# Fitting a nanobody to a loop-rich enzyme surface

A site built mostly from loops poses an awkward chemical problem. Exposed backbone and polar side chains need partners to replace the water they lose, while the methionine and aromatic rings between them invite nonpolar cover. Here a nanobody faces such a patch on a bacterial phosphoribosylglycinamide formyltransferase, an enzyme of purine synthesis. All structures and outcomes below are model predictions, plausible but untested by experiment.

Target: MLNLGFLSSHSGSNVQAIIDNVASGKLRANLCALVSNNSHAFVLERAKKANIPAFHISSHNYADPEKKIIEVFNEHNVNTVILAGYMKKVSADLIHNFSNRVLNIHPALLPKFGGEGMFGSNVHKAVIEAGEKTSGATIHLVTPNYDDGKILNQMTVPVLDNDTPETLAKRVLEIEHILYTDTLIKIANGEILIP

Starting nanobody: QVQLVESGGGSVQAGGSLRLSCAASGTISNIDGMGWFRQAPGKEREGVAALHTYRGYTYYADSVKGRFTVSLDNAKNTVYLQMNSLKPEDTALYYCAAVLEWLPDRLPEKDVDYWGQGTQVTVSA

Folding the sequences together gives this model.
Amino acid sequence: MLNLGFLSSHSGSNVQAIIDNVASGKLRANLCALVSNNSHAFVLERAKKANIPAFHISSHNYADPEKKIIEVFNEHNVNTVILAGYMKKVSADLIHNFSNRVLNIHPALLPKFGGEGMFGSNVHKAVIEAGEKTSGATIHLVTPNYDDGKILNQMTVPVLDNDTPETLAKRVLEIEHILYTDTLIKIANGEILIP
Amino acid sequence: QVQLVESGGGSVQAGGSLRLSCAASGTISNIDGMGWFRQAPGKEREGVAALHTYRGYTYYADSVKGRFTVSLDNAKNTVYLQMNSLKPEDTALYYCAAVLEWLPDRLPEKDVDYWGQGTQVTVSA
Repeated sequence: MLNLGFLSSHSGSNVQAIIDNVASGKLRANLCALVSNNSHAFVLERAKKANIPAFHISSHNYADPEKKIIEVFNEHNVNTVILAGYMKKVSADLIHNFSNRVLNIHPALLPKFGGEGMFGSNVHKAVIEAGEKTSGATIHLVTPNYDDGKILNQMTVPVLDNDTPETLAKRVLEIEHILYTDTLIKIANGEILIP
Repeated sequence: QVQLVESGGGSVQAGGSLRLSCAASGTISNIDGMGWFRQAPGKEREGVAALHTYRGYTYYADSVKGRFTVSLDNAKNTVYLQMNSLKPEDTALYYCAAVLEWLPDRLPEKDVDYWGQGTQVTVSA
């Protein structure tokens, strides 16, 4: 049984997609806790509306925010950590505390277009400038080196001749909302193996 | 505590260039962003440019886009501001700033956790 703990810094649309799929019965999982490093993040409102325990944990309210995240997730029986637009670095300590069951979504077809500086619209700009005909999103395990963990699942979208970074980002985001749930279903039924 | 020490200010004629440096020391592991604010005489302090220390995202005020470049040397914990094509209206006291929890789409003064002492930049016509 998946016991999900979320880390998210902003709006949390990927979190909302998972919430909706649990509510509809498409995904069988427990939504145990959500943490944001931003006290004004809209994702905190999404969690409260869905009756998910929601916490602001940052350097503004804790000397060691990551230790507090680990404590909160353990108190809420989290066994799988979901990164969804989380802008803070995640340490080896957090990853090891959750048995390497830490997942992230990246808005490109890794291993291409990953690494330093490759987040948000920068990814889509790079894809377009490279002349790629296909883009997409990737779910992968997180390691201390972040973008180089095991790839678990991918979905593709076309890159259109008249795309801007903004239009490509929107198209990729639509499949991101599907991809996380699809991946979690496959993990739960043993089709995708994680530690 | 974080200490920020600026250098590189000075006087230059319009069209010229300057490079500002800001070295960070102390308990710097939790710094999300580093950047630059400026305050011209009689005006409020405004955000100029910033860089997310881990993700590499940059912010630039509209008034400096294309002319200023922010960069970071992680080994030296030093942020730089390369200022090209300087104009008299760029004359200001430039402050280094560090942010513990930064959202990269804006750089509001109220979110700054640590300030440098400031370095003067004067651009003559």

Numbering is sequential along each chain and follows no antibody scheme. Mutations are always in the binder, and each step is compared with the baseline, the best design so far. The starting nanobody cannot be placed reliably on the target.

## 1. R55Y + G56T + D113E

This variant's predicted binding falls short of the baseline's. It removes a positive charge and a flexible glycine from CDR2 and lengthens an acid in CDR3. Neither design docks convincingly, so there are no contacts to explain the loss, and the start stays.

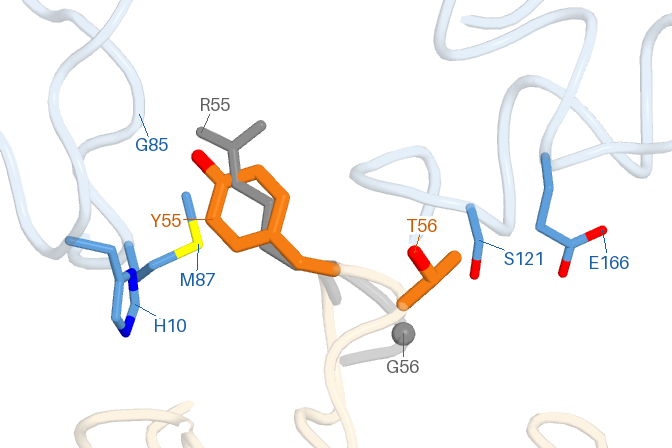
R55Y + G56T, with the old binder laid onto the new pose: old side chains gray, new ones orange, and target H10, G85, M87, S121 and E166 blue. Only one of the repeated predictions is pictured each time, with dashes for its possible hydrogen bonds; some don't hold up in repeat predictions, and the text doesn't count them.

## 2. D32S

As for D32S, the model has the binder gripping more tightly, and the mutation is kept. A credible pose now emerges, although S32, in CDR1, makes no lasting contact with the target. Removing the charge may help the loop settle, but that is an inference.

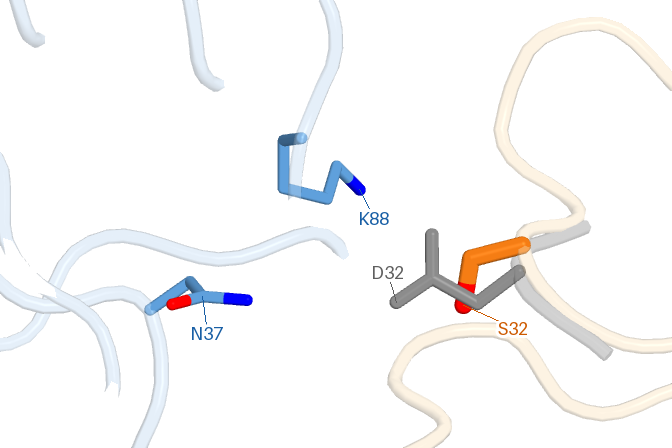
D32S with target N37 and K88.

## 3. R55Q

R55Q is a large predicted loss for binding and is dropped. In the baseline, this CDR2 arginine lies against target F119 and forms a main-chain hydrogen bond with the backbone of target G117. With glutamine the pose becomes uncertain. Glutamine could offer the same backbone bond, so the contacts leave the result unexplained.

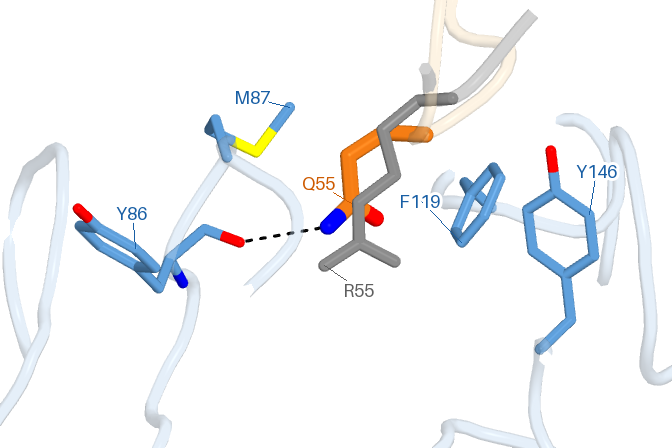
R55Q with target Y86, M87, F119 and Y146.

## 4. Y54K

Assessed in the model, Y54K performs far below the baseline and is discarded. The CDR2 tyrosine rests against target K88, K89 and Y146, with its backbone hydrogen-bonded to Y146. The lysine variant has no dependable placement, plausibly because it gives up a broad ring and brings positive charge beside the target's lysines.

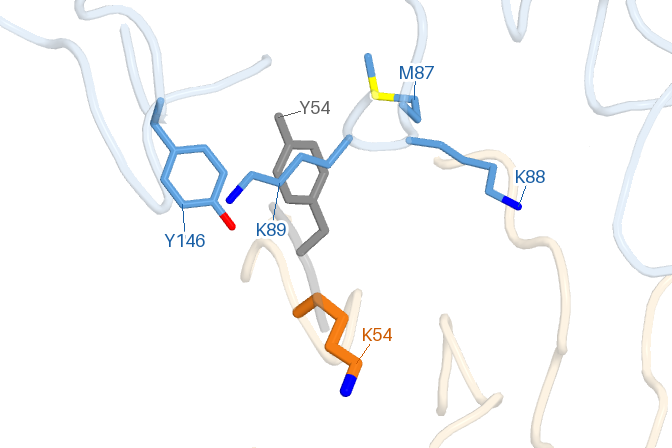
Y54K with target M87, K88, K89 and Y146.

## 5. Y54F

With Y54F, the binder is expected to bind more tightly, and this becomes the baseline. The ring still meets target K88, K89 and Y146, though the backbone bond to Y146 goes. Elsewhere, the backbone of binder N30 gains a hydrogen bond to target K88, and binder H52 settles against target M87. The hydroxyl appears dispensable, and removing it may let neighboring residues seat better.

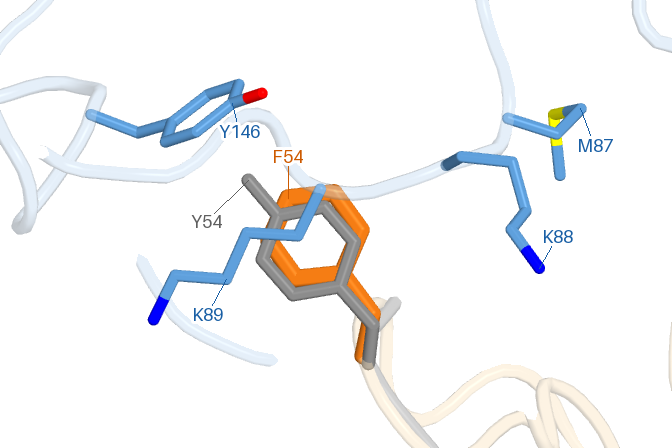
Y54F with target M87, K88, K89 and Y146.

## 6. E101Q

After E101Q, the binder is predicted to hold on far more loosely than the baseline does. E101, in CDR3, forms a salt bridge with target K88, hydrogen-bonds to target N37 and S59, including the latter's backbone, and nestles against target S58, H60 and K88. Glutamine has nearly the same shape, yet no clear pose survives. That points to the negative charge as the important feature, and glutamate stays.

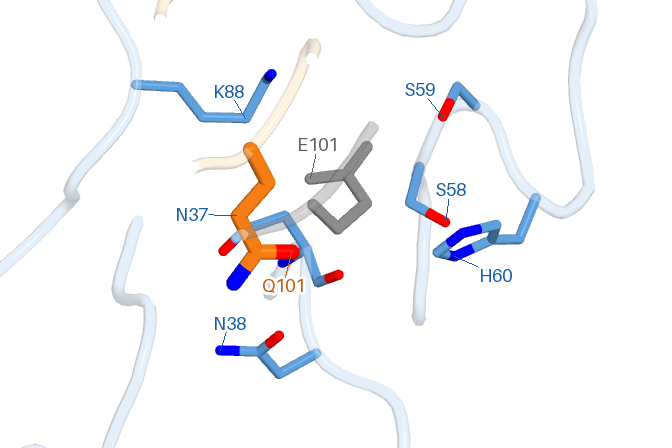
E101Q with target N37, N38, S58, S59, H60 and K88.

## 7. R55L + L100D

The computed binding of R55L + L100D trails the baseline's, so neither mutation is kept. L55 retains target F119 and reaches M87 but loses the G117 bond. In CDR3, L100 covers target S59 and H60 and bonds through its backbone to K88, whereas D100 retains only S59. Binder Y57 picks up target G120, while binder N30 leaves target S59. The thinner packing at position 100 is a reasonable suspect, but the two mutations cannot be separated.

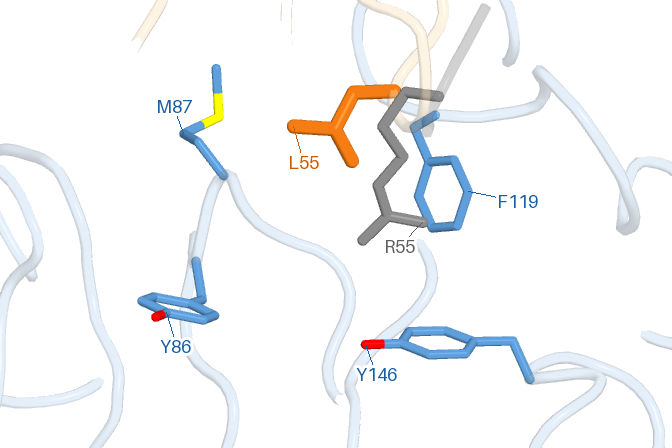
R55L with target Y86, M87, F119 and Y146.

## 8. R55T

R55T is about neutral for predicted binding, and the baseline keeps arginine. Threonine preserves both the backbone bond to target G117 and the contact with target F119. Neither length nor positive charge seems essential here, which makes the glutamine result more puzzling.

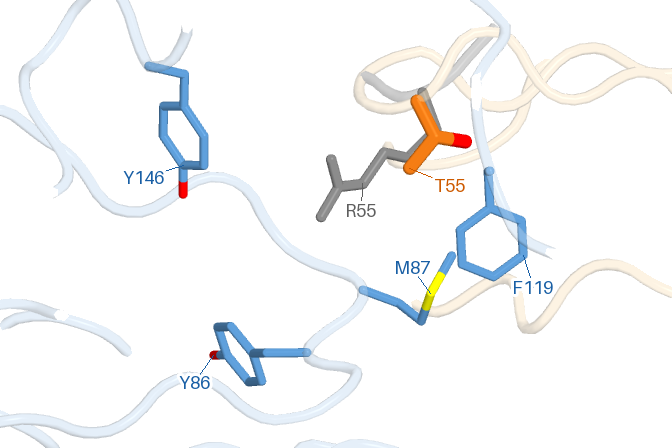
R55T with target Y86, M87, F119 and Y146.

## 9. Y57N + L100W + E101R

This combination is a large computed loss for binding and is set aside. Binder Y57 only grazes target N122, but L100 and E101 both engage target S59, H60 and K88. The variant cannot be docked with confidence. Reversing the charge beside K88 is a likely cause, given E101Q, though the bulky tryptophan and the lost tyrosine may contribute.

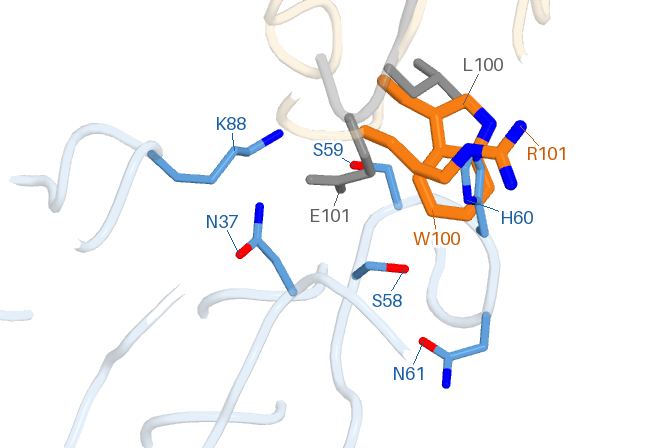
E101R + L100W, with the variant laid onto the earlier design's pose, beside target N37, S58, S59, H60, N61 and K88.

## 10. F54I

When F54I is modelled, the binder greatly underperforms the baseline, so phenylalanine stays. Its ring spans target K88, K89 and Y146, and with isoleucine the pose is unresolved. Hydrophobicity alone seems insufficient: the preference for tyrosine and phenylalanine over lysine and isoleucine suggests a need for a flat aromatic face.

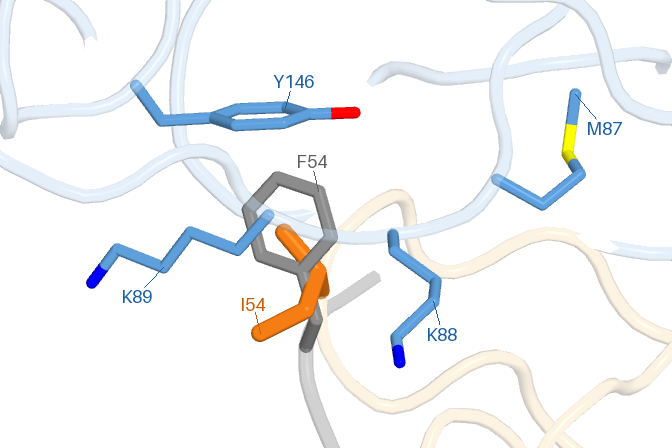
F54I with target M87, K88, K89 and Y146.

## 11. P104E

With P104E, tighter binding is expected, and the mutation is carried forward. The CDR3 proline leans on target M87, which glutamate merely brushes. Binder Y57 now presses against target N122, and the backbone of binder L103 bonds to target H10. Against that, binder N30 and L100 lose their backbone bonds to target K88, and binder H52 loses its packing against M87. Releasing proline's constraint may let the loop refit, but this mixed exchange does not clearly explain the gain.

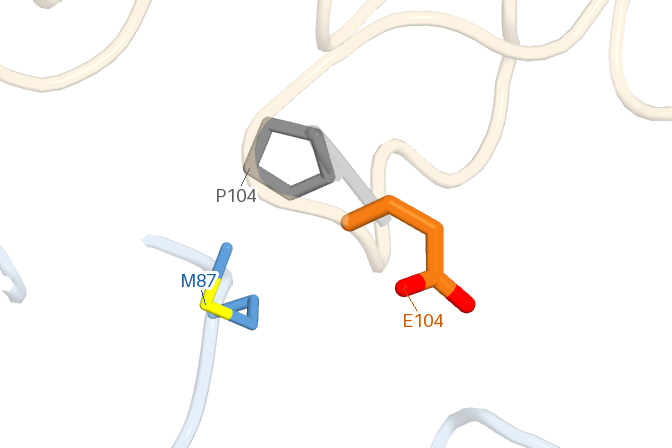
P104E with target M87.

## 12. Y57F + V99I

After Y57F + V99I, the modelled binder holds the target more tightly than the baseline does, and both mutations are adopted. The CDR2 ring at 57 shifts from polar target N122 to M87, a natural partner for phenylalanine. Position 99, in CDR3, has no persistent contact before or after. The backbone bonds from binder N30 and L100 to target K88 return, and binder R55 gains a hydrogen bond to the backbone of target Y86. The ring offers the more visible explanation, but I99 could help indirectly.

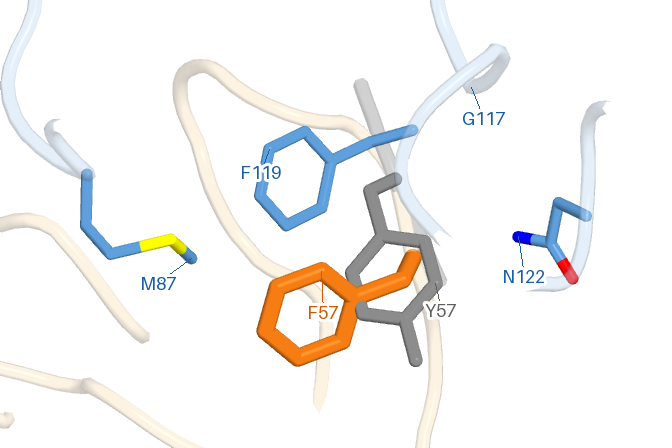
Y57F with target M87, G117, F119 and N122.

## 13. N30D + S32G + R55G

This variant's predicted binding falls far below that of the baseline, which stands. Binder N30, in CDR1, touches target S59 and hydrogen-bonds to K88 and the A63 backbone, while binder S32 just reaches K88. Binder R55 covers target M87 and F119 and bonds to the backbones of Y86 and G117. The variant has no trustworthy pose. New glycines may loosen the loops, and aspartate lacks asparagine's side-chain hydrogen-bond donor, but no single cause is isolated.

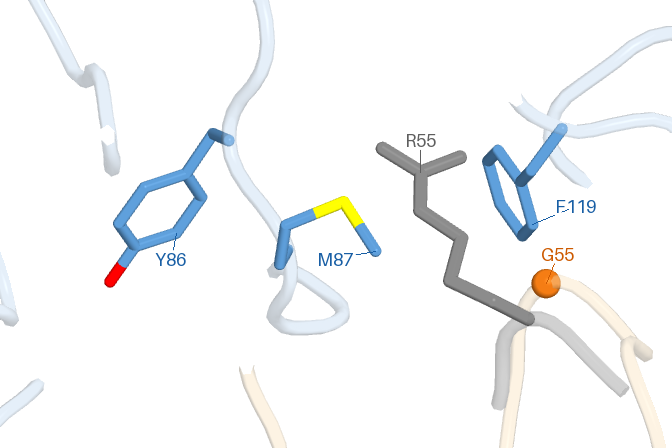
R55G with target Y86, M87 and F119.

## 14. W102Y + D105E + P108V

As for these CDR3 mutations, the prediction is tighter binding, and all three join the baseline. Y102 skims target M87 just as tryptophan does, and positions 105 and 108 make no stable contact in either design. Binder E101 gains packing against target N37. A subtle reshaping of the loop could be responsible, with no one mutation earning the credit.

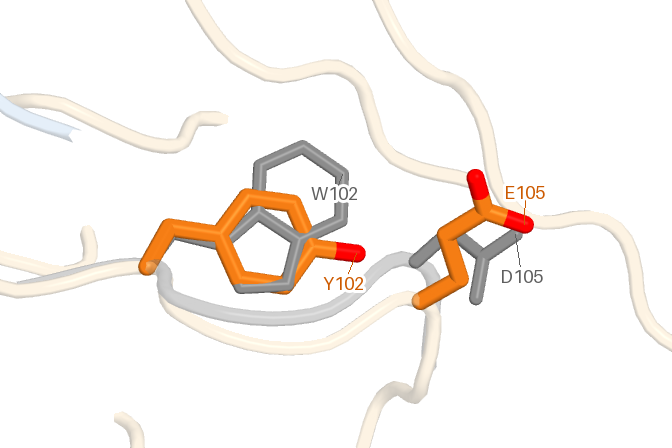
W102Y + D105E, with no target residue near enough to draw.

## 15. H52L + E101W + D113L

H52L + E101W + D113L is a large predicted loss and is rejected. In the baseline, binder H52 sits against target M87 and hydrogen-bonds to its backbone, binder D113 bonds to target H60, and E101 maintains its network with target N37, S59 and K88. The model cannot settle on a pose for the variant, probably because these largely nonpolar side chains cannot replace those polar interactions.

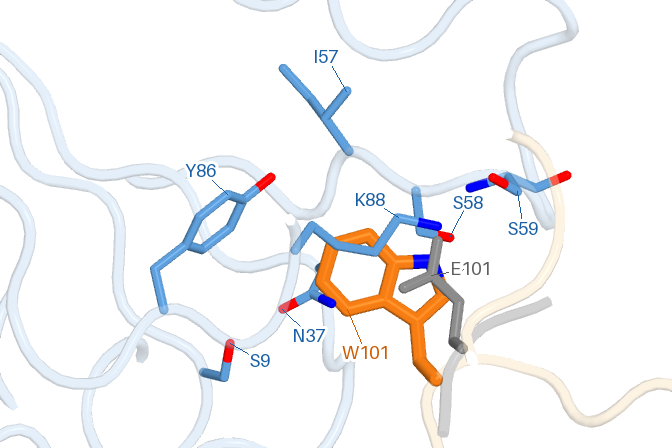
E101W, with the variant laid onto the earlier design's pose, beside target S9, N37, I57, S58, S59, Y86 and K88.

## The resulting design

The best design comes from step 14 and carries D32S + Y54F + Y57F + V99I + W102Y + P104E + D105E + P108V. It is predicted to bind far better than the start, with a confidently modelled interface.

Final nanobody: QVQLVESGGGSVQAGGSLRLSCAASGTISNISGMGWFRQAPGKEREGVAALHTFRGFTYYADSVKGRFTVSLDNAKNTVYLQMNSLKPEDTALYYCAAILEYLEERLVEKDVDYWGQGTQVTVSA

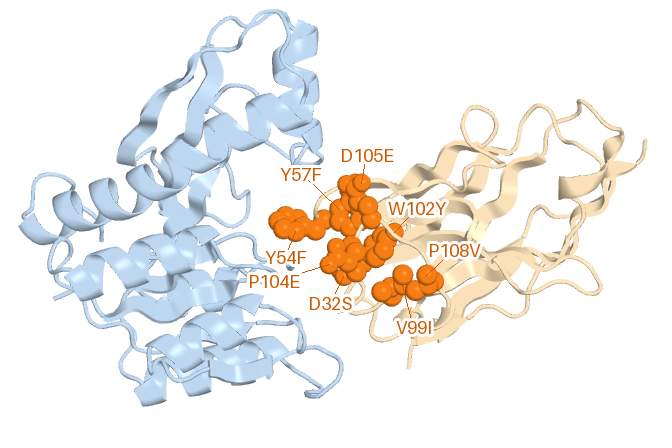
The whole final complex, with the target pale blue, the binder pale orange and side chains that differ from the start as orange spheres.

## What this target wants

The predictions favor a glutamate at binder position 101, paired with target K88 and hydrogen-bonded to N37 and S59. They also favor an aromatic ring at 54, preferably phenylalanine, against target K88, K89 and Y146.

Around these anchors, binder F57 and R55 cover target M87 and F119. Position 55 follows no simple rule, tolerating threonine but not glutamine. Binder L100 covers target S59 and H60, and binder L103 covers target N38 and M87, each also hydrogen-bonding through its backbone. Polar binder residues N30, H52 and D113 bond to the target's A63 backbone, M87 backbone and H60, respectively. Positions with little direct contact also deserve attention, as D32S and P104E suggest.

The predictions argue most clearly against neutralizing 101 or removing the ring at 54. On weaker evidence from combined mutations, they also discourage aspartate or tryptophan at 100, glycines at 32 and 55, and nonpolar replacements for the side chains that hydrogen-bond to the target.